# Pairing a minibinder with a strand of a Salmonella fimbrial chaperone

An exposed β-strand poses two chemical problems at once. Its polar backbone needs hydrogen-bond partners in the right register, while its greasy side chains need cover from water. The periplasmic fimbrial chaperone of Salmonella enterica offered such a strand, bearing L141, L143, L145, I147 and V149, with several lysines nearby.

Target sequence: MKIISFGVMAAVIFVSNSITPPVYASEQKLNLNTKSFSVKLGATRVIYHAGTVGATLSVNNPQNYPILVQSSVKAADKSSPAPFLVMPPLFRLEANQQSQLRIVRTGGDMPTDRETLQWVCVKAVPPENEPSDTQAKGATLDLNLSINVCDKLIFRRMP

Starting binder: ERITADLEIEKEPGRPYLSEAIMDIDGERYKFERELVDGEPVYKVRKAKSPDEEFDKYISKKDLNPEVLEIFKEIKENVKDFFLPPEE

The two are predicted to dock like this:
Amino acid sequence: MKIISFGVMAAVIFVSNSITPPVYASEQKLNLNTKSFSVKLGATRVIYHAGTVGATLSVNNPQNYPILVQSSVKAADKSSPAPFLVMPPLFRLEANQQSQLRIVRTGGDMPTDRETLQWVCVKAVPPENEPSDTQAKGATLDLNLSINVCDKLIFRRMP
Amino acid sequence: ERITADLEIEKEPGRPYLSEAIMDIDGERYKFERELVDGEPVYKVRKAKSPDEEFDKYISKKDLNPEVLEIFKEIKENVKDFFLPPEE
Repeated sequence: MKIISFGVMAAVIFVSNSITPPVYASEQKLNLNTKSFSVKLGATRVIYHAGTVGATLSVNNPQNYPILVQSSVKAADKSSPAPFLVMPPLFRLEANQQSQLRIVRTGGDMPTDRETLQWVCVKAVPPENEPSDTQAKGATLDLNLSINVCDKLIFRRMP
Repeated sequence: ERITADLEIEKEPGRPYLSEAIMDIDGERYKFERELVDGEPVYKVRKAKSPDEEFDKYISKKDLNPEVLEIFKEIKENVKDFFLPPEE
């Protein structure tokens, strides 16, 4: 009477489902419609001389459409605020136009015997009411790039 | 469909580089971060499943959706002009 327990349980396995889901090919070539928001900065680093009224940095919009320019100064860790302001901190820059940023010290206790490092970060963002100019047709994707460019800001007390 | 990307480019004298790319693809966010491994630049990738989640674990590129990797390659191509020398 100990042999009977298992012959019946094998019958439950008969699933005659020959339908497999279609294999989705993710290797299909992508058609990307890319719109970039970026700036070109006039220097690769900015030197802030202690005792001056500030430093300047030029900003160019190389696109054929307007951008918003958003600027700030971060400490060396790129996260903490630094005792500097960028003026203006946010503005509209028209197609192919250039403007100047002014970087001013707001205070803080800065070392007198060495240079210190900060980062000036300048981000191009889409204007709020920027419509999508392109309707996707089939496999076309709209790629919008918002590019943040960070330059070294060197605070220099040495003559 | 829309894909948005926030990119970070660090400027150095003579050789700027793409330091970071954060991509949002239909609510799935990916962060590509440049790292030097034995003096060679590599990009490591982390995923967050929602805007509220932090980027958590590194994902192998072989485990990444191939579409995401292709989009990252296109992003790198699009920012290549930041790495070119000035016009002569």

The 88-residue binder laid its first strand along target residues D142 to C150, and its helix against the neighboring hydrophobic side chains. All structures and binding effects described here came from computation, not experiment. Each trial was compared with the best design so far, and its swaps were carried forward only where stated.

## The helix face and the paired strand

Trial 1 swapped V to W at position 79 in the binder's helix, which was predicted to weaken binding. The valine had only grazed target I147, and with tryptophan the complex could not be modelled reliably. A large indole ring may not have fitted where the small side chain sat.

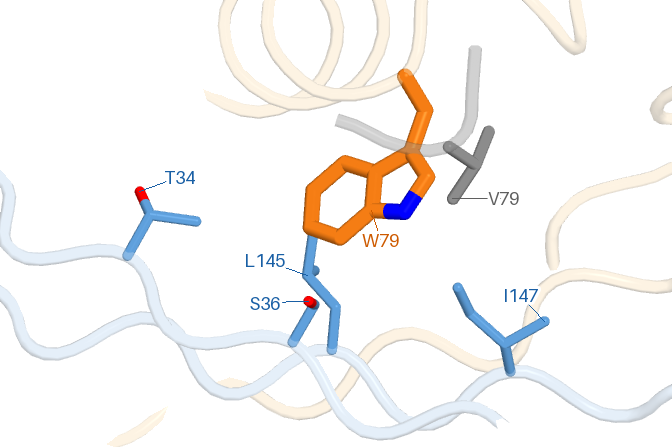
V to W at position 79 near target T34, S36, L145 and I147, with the old side chain gray, the new one orange and target residues blue. Throughout, dashed lines are the polar contacts of just the one model drawn; some don't hold up in repeat predictions, and the text doesn't count them.

Trial 2 combined E to D at position 1 with F to I at position 82, and the pair was predicted to be damaging. At the binder's tip, D1 lost the backbone hydrogen bond that E1 had made to target D142. In the helix, F82 had rested against target S38 and V149, whereas the smaller I82 met I147 instead. Either change could have been responsible.

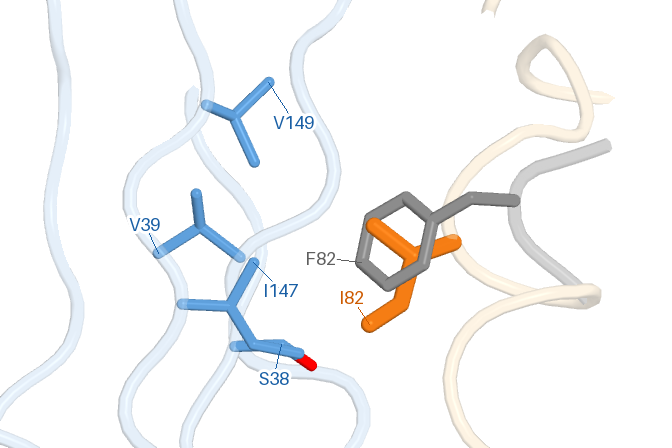
F to I at position 82, with target S38, V39, I147 and V149.

In trial 3, E to P at position 10 was predicted to weaken binding greatly. This strand glutamate had lain against target K78 and formed a salt bridge with it, while the variant had no dependable binding pose. Proline lacks both the charge and a backbone NH, and its ring restricts the backbone, so it may also have distorted the pairing strand.

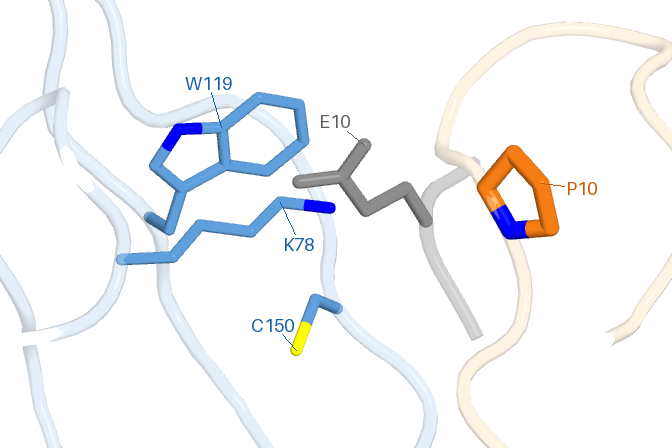
E to P at position 10, with target K78, W119 and C150.

Trial 4, I to V at position 9 in the strand, left predicted binding about the same. The isoleucine had touched target I147 and made backbone hydrogen bonds to N148 and C150. With valine the binder shifted, keeping only the N148 bond at this position, and binder E8 lost its salt bridge to target K78. The contacts did not explain why these losses cost so little.

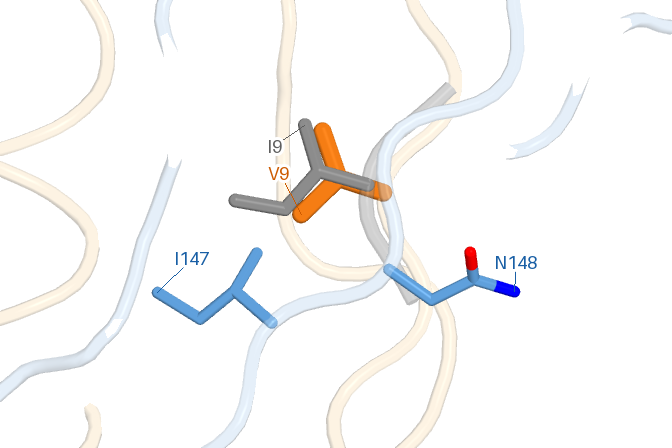
I to V at position 9, with target I147 and N148.

Trial 5 swapped I to Y at position 75 and was predicted to be severely damaging. From the helix, the isoleucine had covered target L145, but the tyrosine variant could not be placed with confidence. A long, rigid ring with a polar tip was probably a poor match for this hydrophobic space.

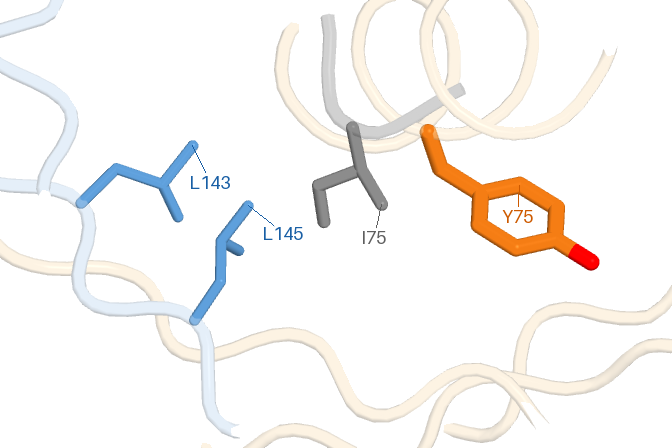
I to Y at position 75 beside target L143 and L145, with the variant laid onto the earlier design's pose.

Trial 6 joined I to A at position 3 with I to T at position 71, and predicted binding fell sharply. In the strand, I3 had nestled against target L141 and L143 while its backbone paired with D142 and N144. In the helix, I71 had met target L30. No reliable pose remained. Both swaps removed hydrophobic surface, a plausible cause, though their shares could not be separated.

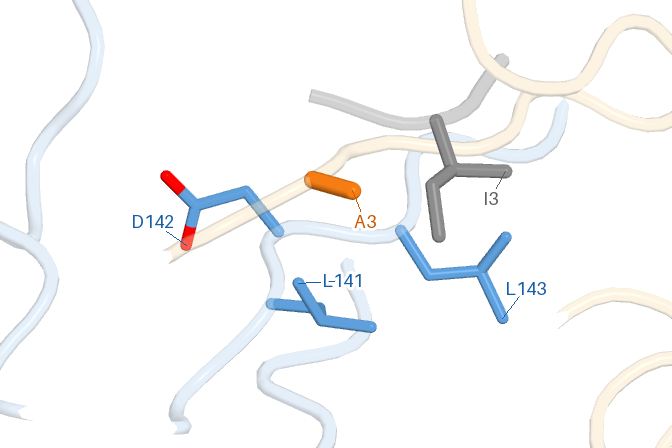
I to A at position 3 beside target L141, D142 and L143, with the variant laid onto the earlier design's pose.

## The strand's polar side chains and tip

Trial 7 made D to S at position 6 and K to I at position 11, together predicted to weaken binding. Binder D6 had formed a salt bridge with target K123, whereas serine merely brushed N144. I11 kept the lysine's contacts with target V149 and C150 and added I147 and N148, but in a different binding pose. The lost charge pair was a possible cause, although this trial did not isolate it.

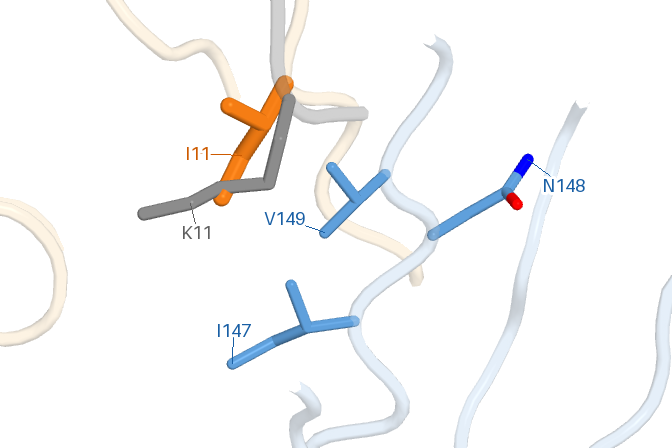
K to I at position 11 near target I147, N148 and V149, with the old binder laid onto the new pose.

In trial 8, E to R at position 8 was predicted to strengthen binding, and it was carried forward. The glutamate had made a salt bridge to target K78 and lain against C150. Arginine kept only the C150 contact, so the contacts did not account for the gain. One possibility was that reversing a charge eased repulsion among the strand's acidic residues, including D6 and E10.

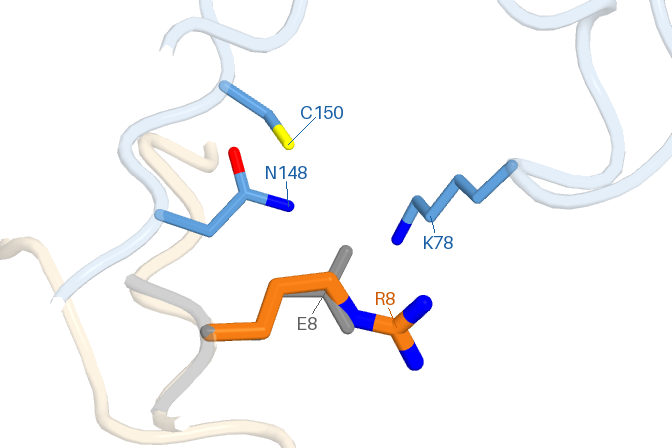
E to R at position 8, with target K78, N148 and C150.

Trial 9, E to G at position 1, was predicted to be advantageous and joined R8 in the best design so far. Glycine preserved the backbone hydrogen bond to target D142, which needed no side chain. Removing a negative charge near that aspartate may have helped. This reading also fitted trial 2, where D1 had kept the charge and shown no benefit in its paired swap.

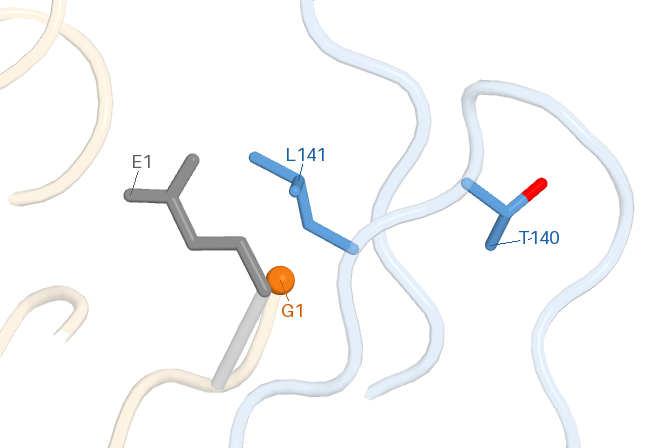
E to G at position 1, with target T140 and L141.

## Side chains bordering the hydrophobic strip

Trial 10 swapped N to A at position 78 in the binder's helix and was predicted to be tolerated. The asparagine had leaned on target T34 and L145, while alanine only just reached L145. Those contacts apparently contributed little.

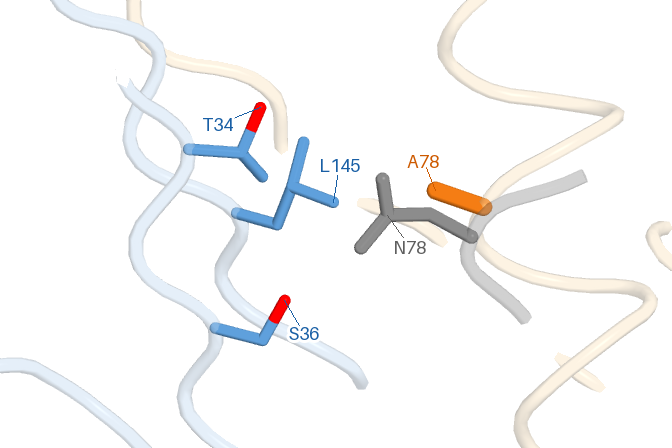
N to A at position 78, with target T34, S36 and L145.

Trial 11 revisited I to V at position 9, now alongside G1 and R8, and predicted binding hardly changed. This time valine kept the contact with target I147 and the backbone bonds to N148 and C150, while binder F82 gained a contact with target S36. Both residues are β-branched and suit a strand, which may explain why the extra carbon was dispensable in either background.

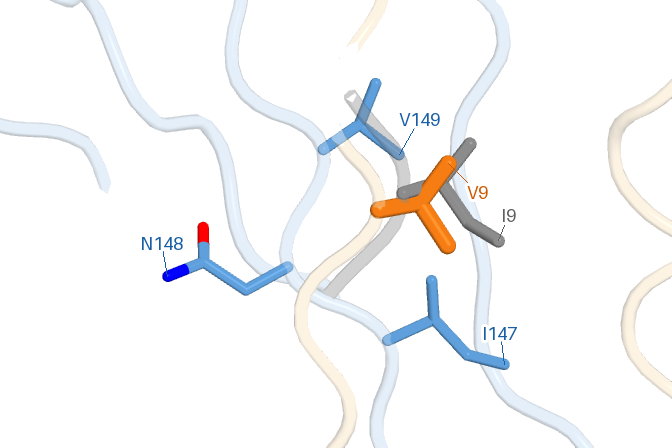
I to V at position 9, with target I147, N148 and V149.

For trial 12, E to Q at position 70 was predicted to be neutral. Both side chains reached from the helix to target L30. They are nearly the same shape, so the contact seemed to depend on their reach more than their charge.

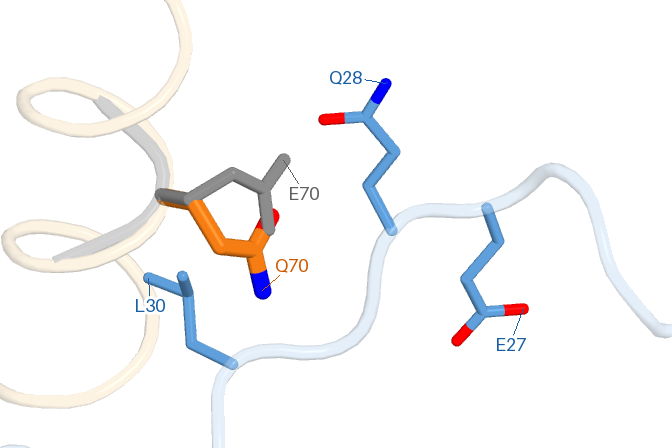
E to Q at position 70, with target E27, Q28 and L30.

Trial 13 paired E to N at position 70 with I to L at position 71, a combination predicted to weaken binding. Both original residues had touched target L30. The shorter N70 found no lasting partner, and L71 only skimmed target L143. As the binder shifted, its E67 also left L30 and its E12 lost a salt bridge to target K152. Reduced reach, altered branching or both may have unseated the helix.

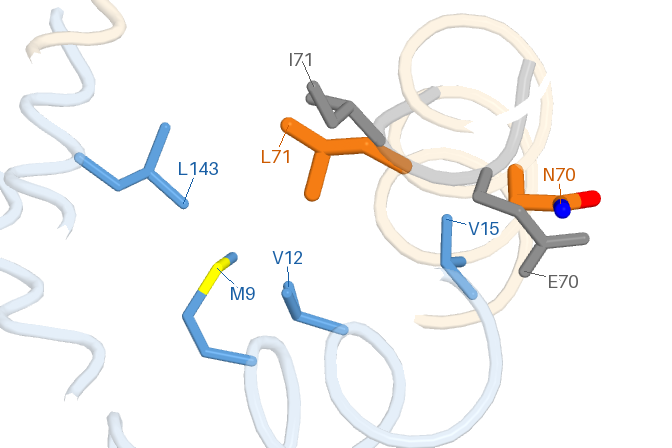
I to L at position 71 and E to N at position 70, with target M9, V12, V15 and L143 and the old binder laid onto the new pose.

## The helix surface and the strand's charge pairs

Trial 14 combined P to D at position 13 with E to Y at position 74. The pair was predicted to strengthen binding, and both swaps were kept. In a binder loop, P13 had grazed target R45 and K152, while D13 made no persistent contact. In the helix, E74 had touched target L32, and Y74 spanned both L32 and L143. An aromatic ring plausibly covered these leucines better than a carboxylate, but neither swap was tested alone.

Other contacts rearranged too. Binder K11 left target V149 and C150 for T44 and a hydrogen bond to the A43 backbone. Binder E10 stopped packing against target K78, and R8 came close to that like charge.

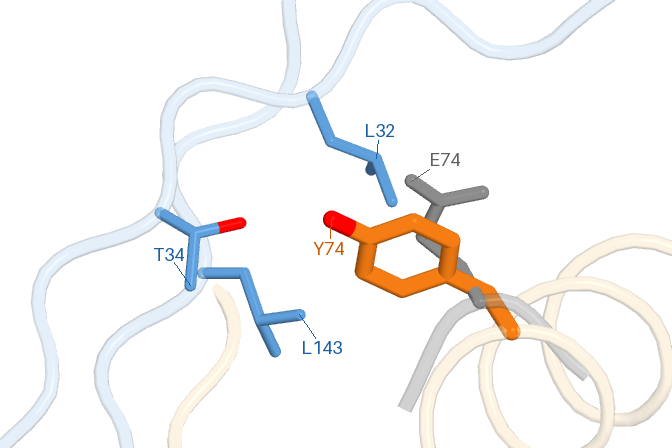
E to Y at position 74, with target L32, T34 and L143.

In trial 15, D to N at position 6 was predicted to be highly damaging. The salt bridge to target K123 gave way to a hydrogen bond with N144, and the binder adopted a different pose. Asparagine is about the size of aspartate but uncharged. Together with trial 7, this suggested that the charge pair helped hold the strand in place.

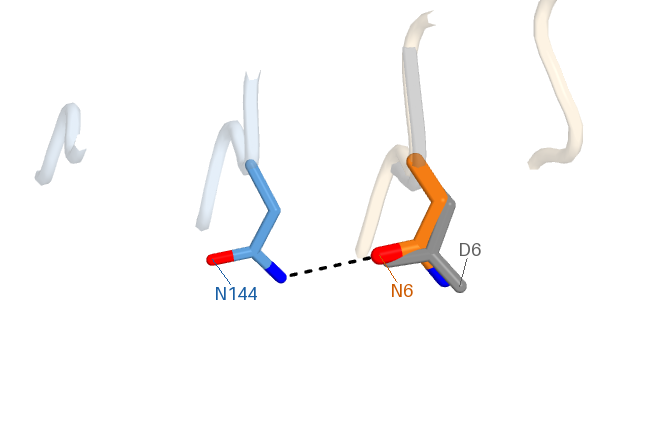
D to N at position 6 near target N144, with the old binder laid onto the new pose.

Trial 16 returned to E to Q at position 70, now with D13 and Y74 present, and the swap was predicted to be tolerated. Glutamine preserved the contact with target L30, although binder F83 lost touch with target I147. As in trial 12, the charge here seemed unimportant.

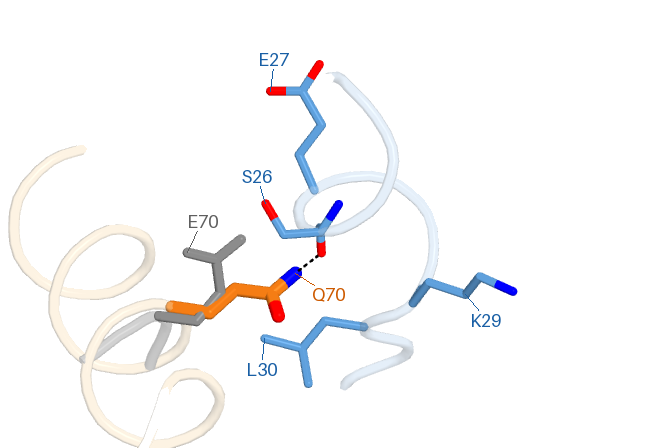
E to Q at position 70, with target S26, E27, K29 and L30.

## What this target wants from a binder

The best design overall came from trial 14 and carried G1, R8, D13 and Y74. It had a confidently modelled interface and was predicted to bind far better than the starting design.

Final binder: GRITADLRIEKEDGRPYLSEAIMDIDGERYKFERELVDGEPVYKVRKAKSPDEEFDKYISKKDLNPEVLEIFKYIKENVKDFFLPPEE

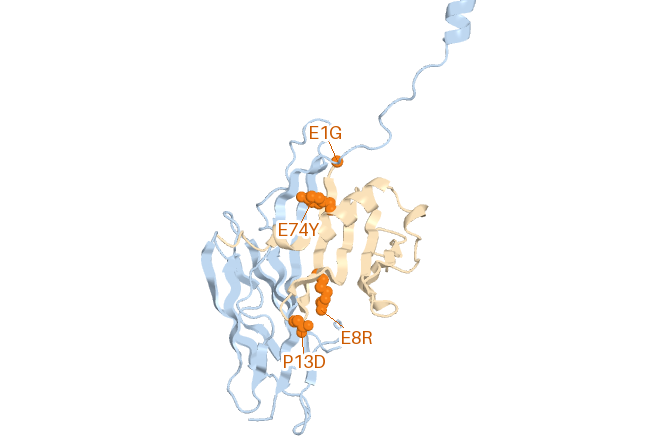
The whole final complex, with the target pale blue, the binder pale orange and the side chains that differ from the start as orange spheres.

The predictions favored an unbroken binder strand, with backbone hydrogen bonds from positions 1, 3, 5, 7 and 9 to target D142 through C150. Binder I3, L7 and I75 supplied aliphatic cover for target L141, L143, L145 and I147, joined by aromatic Y74, F82 and F83. The case for Y74 and F82, and for keeping I3 and I71, rested on paired swaps, while L7 and F83 were never varied.

Among the charges, the clearest predicted need was an acidic residue at position 6, opposite target K123. Binder E10, K11 and E12 made further salt bridges to target K78, D151 and K152. Glycine was favored over glutamate at position 1, as was arginine at position 8 despite the nearby lysine. Position 9 accepted valine, position 70 glutamine and position 78 alanine.

The predictions argued against proline at position 10, a neutral residue at position 6, bulky rings at positions 75 and 79, and trimming the hydrophobic side chains at positions 3 and 71 together.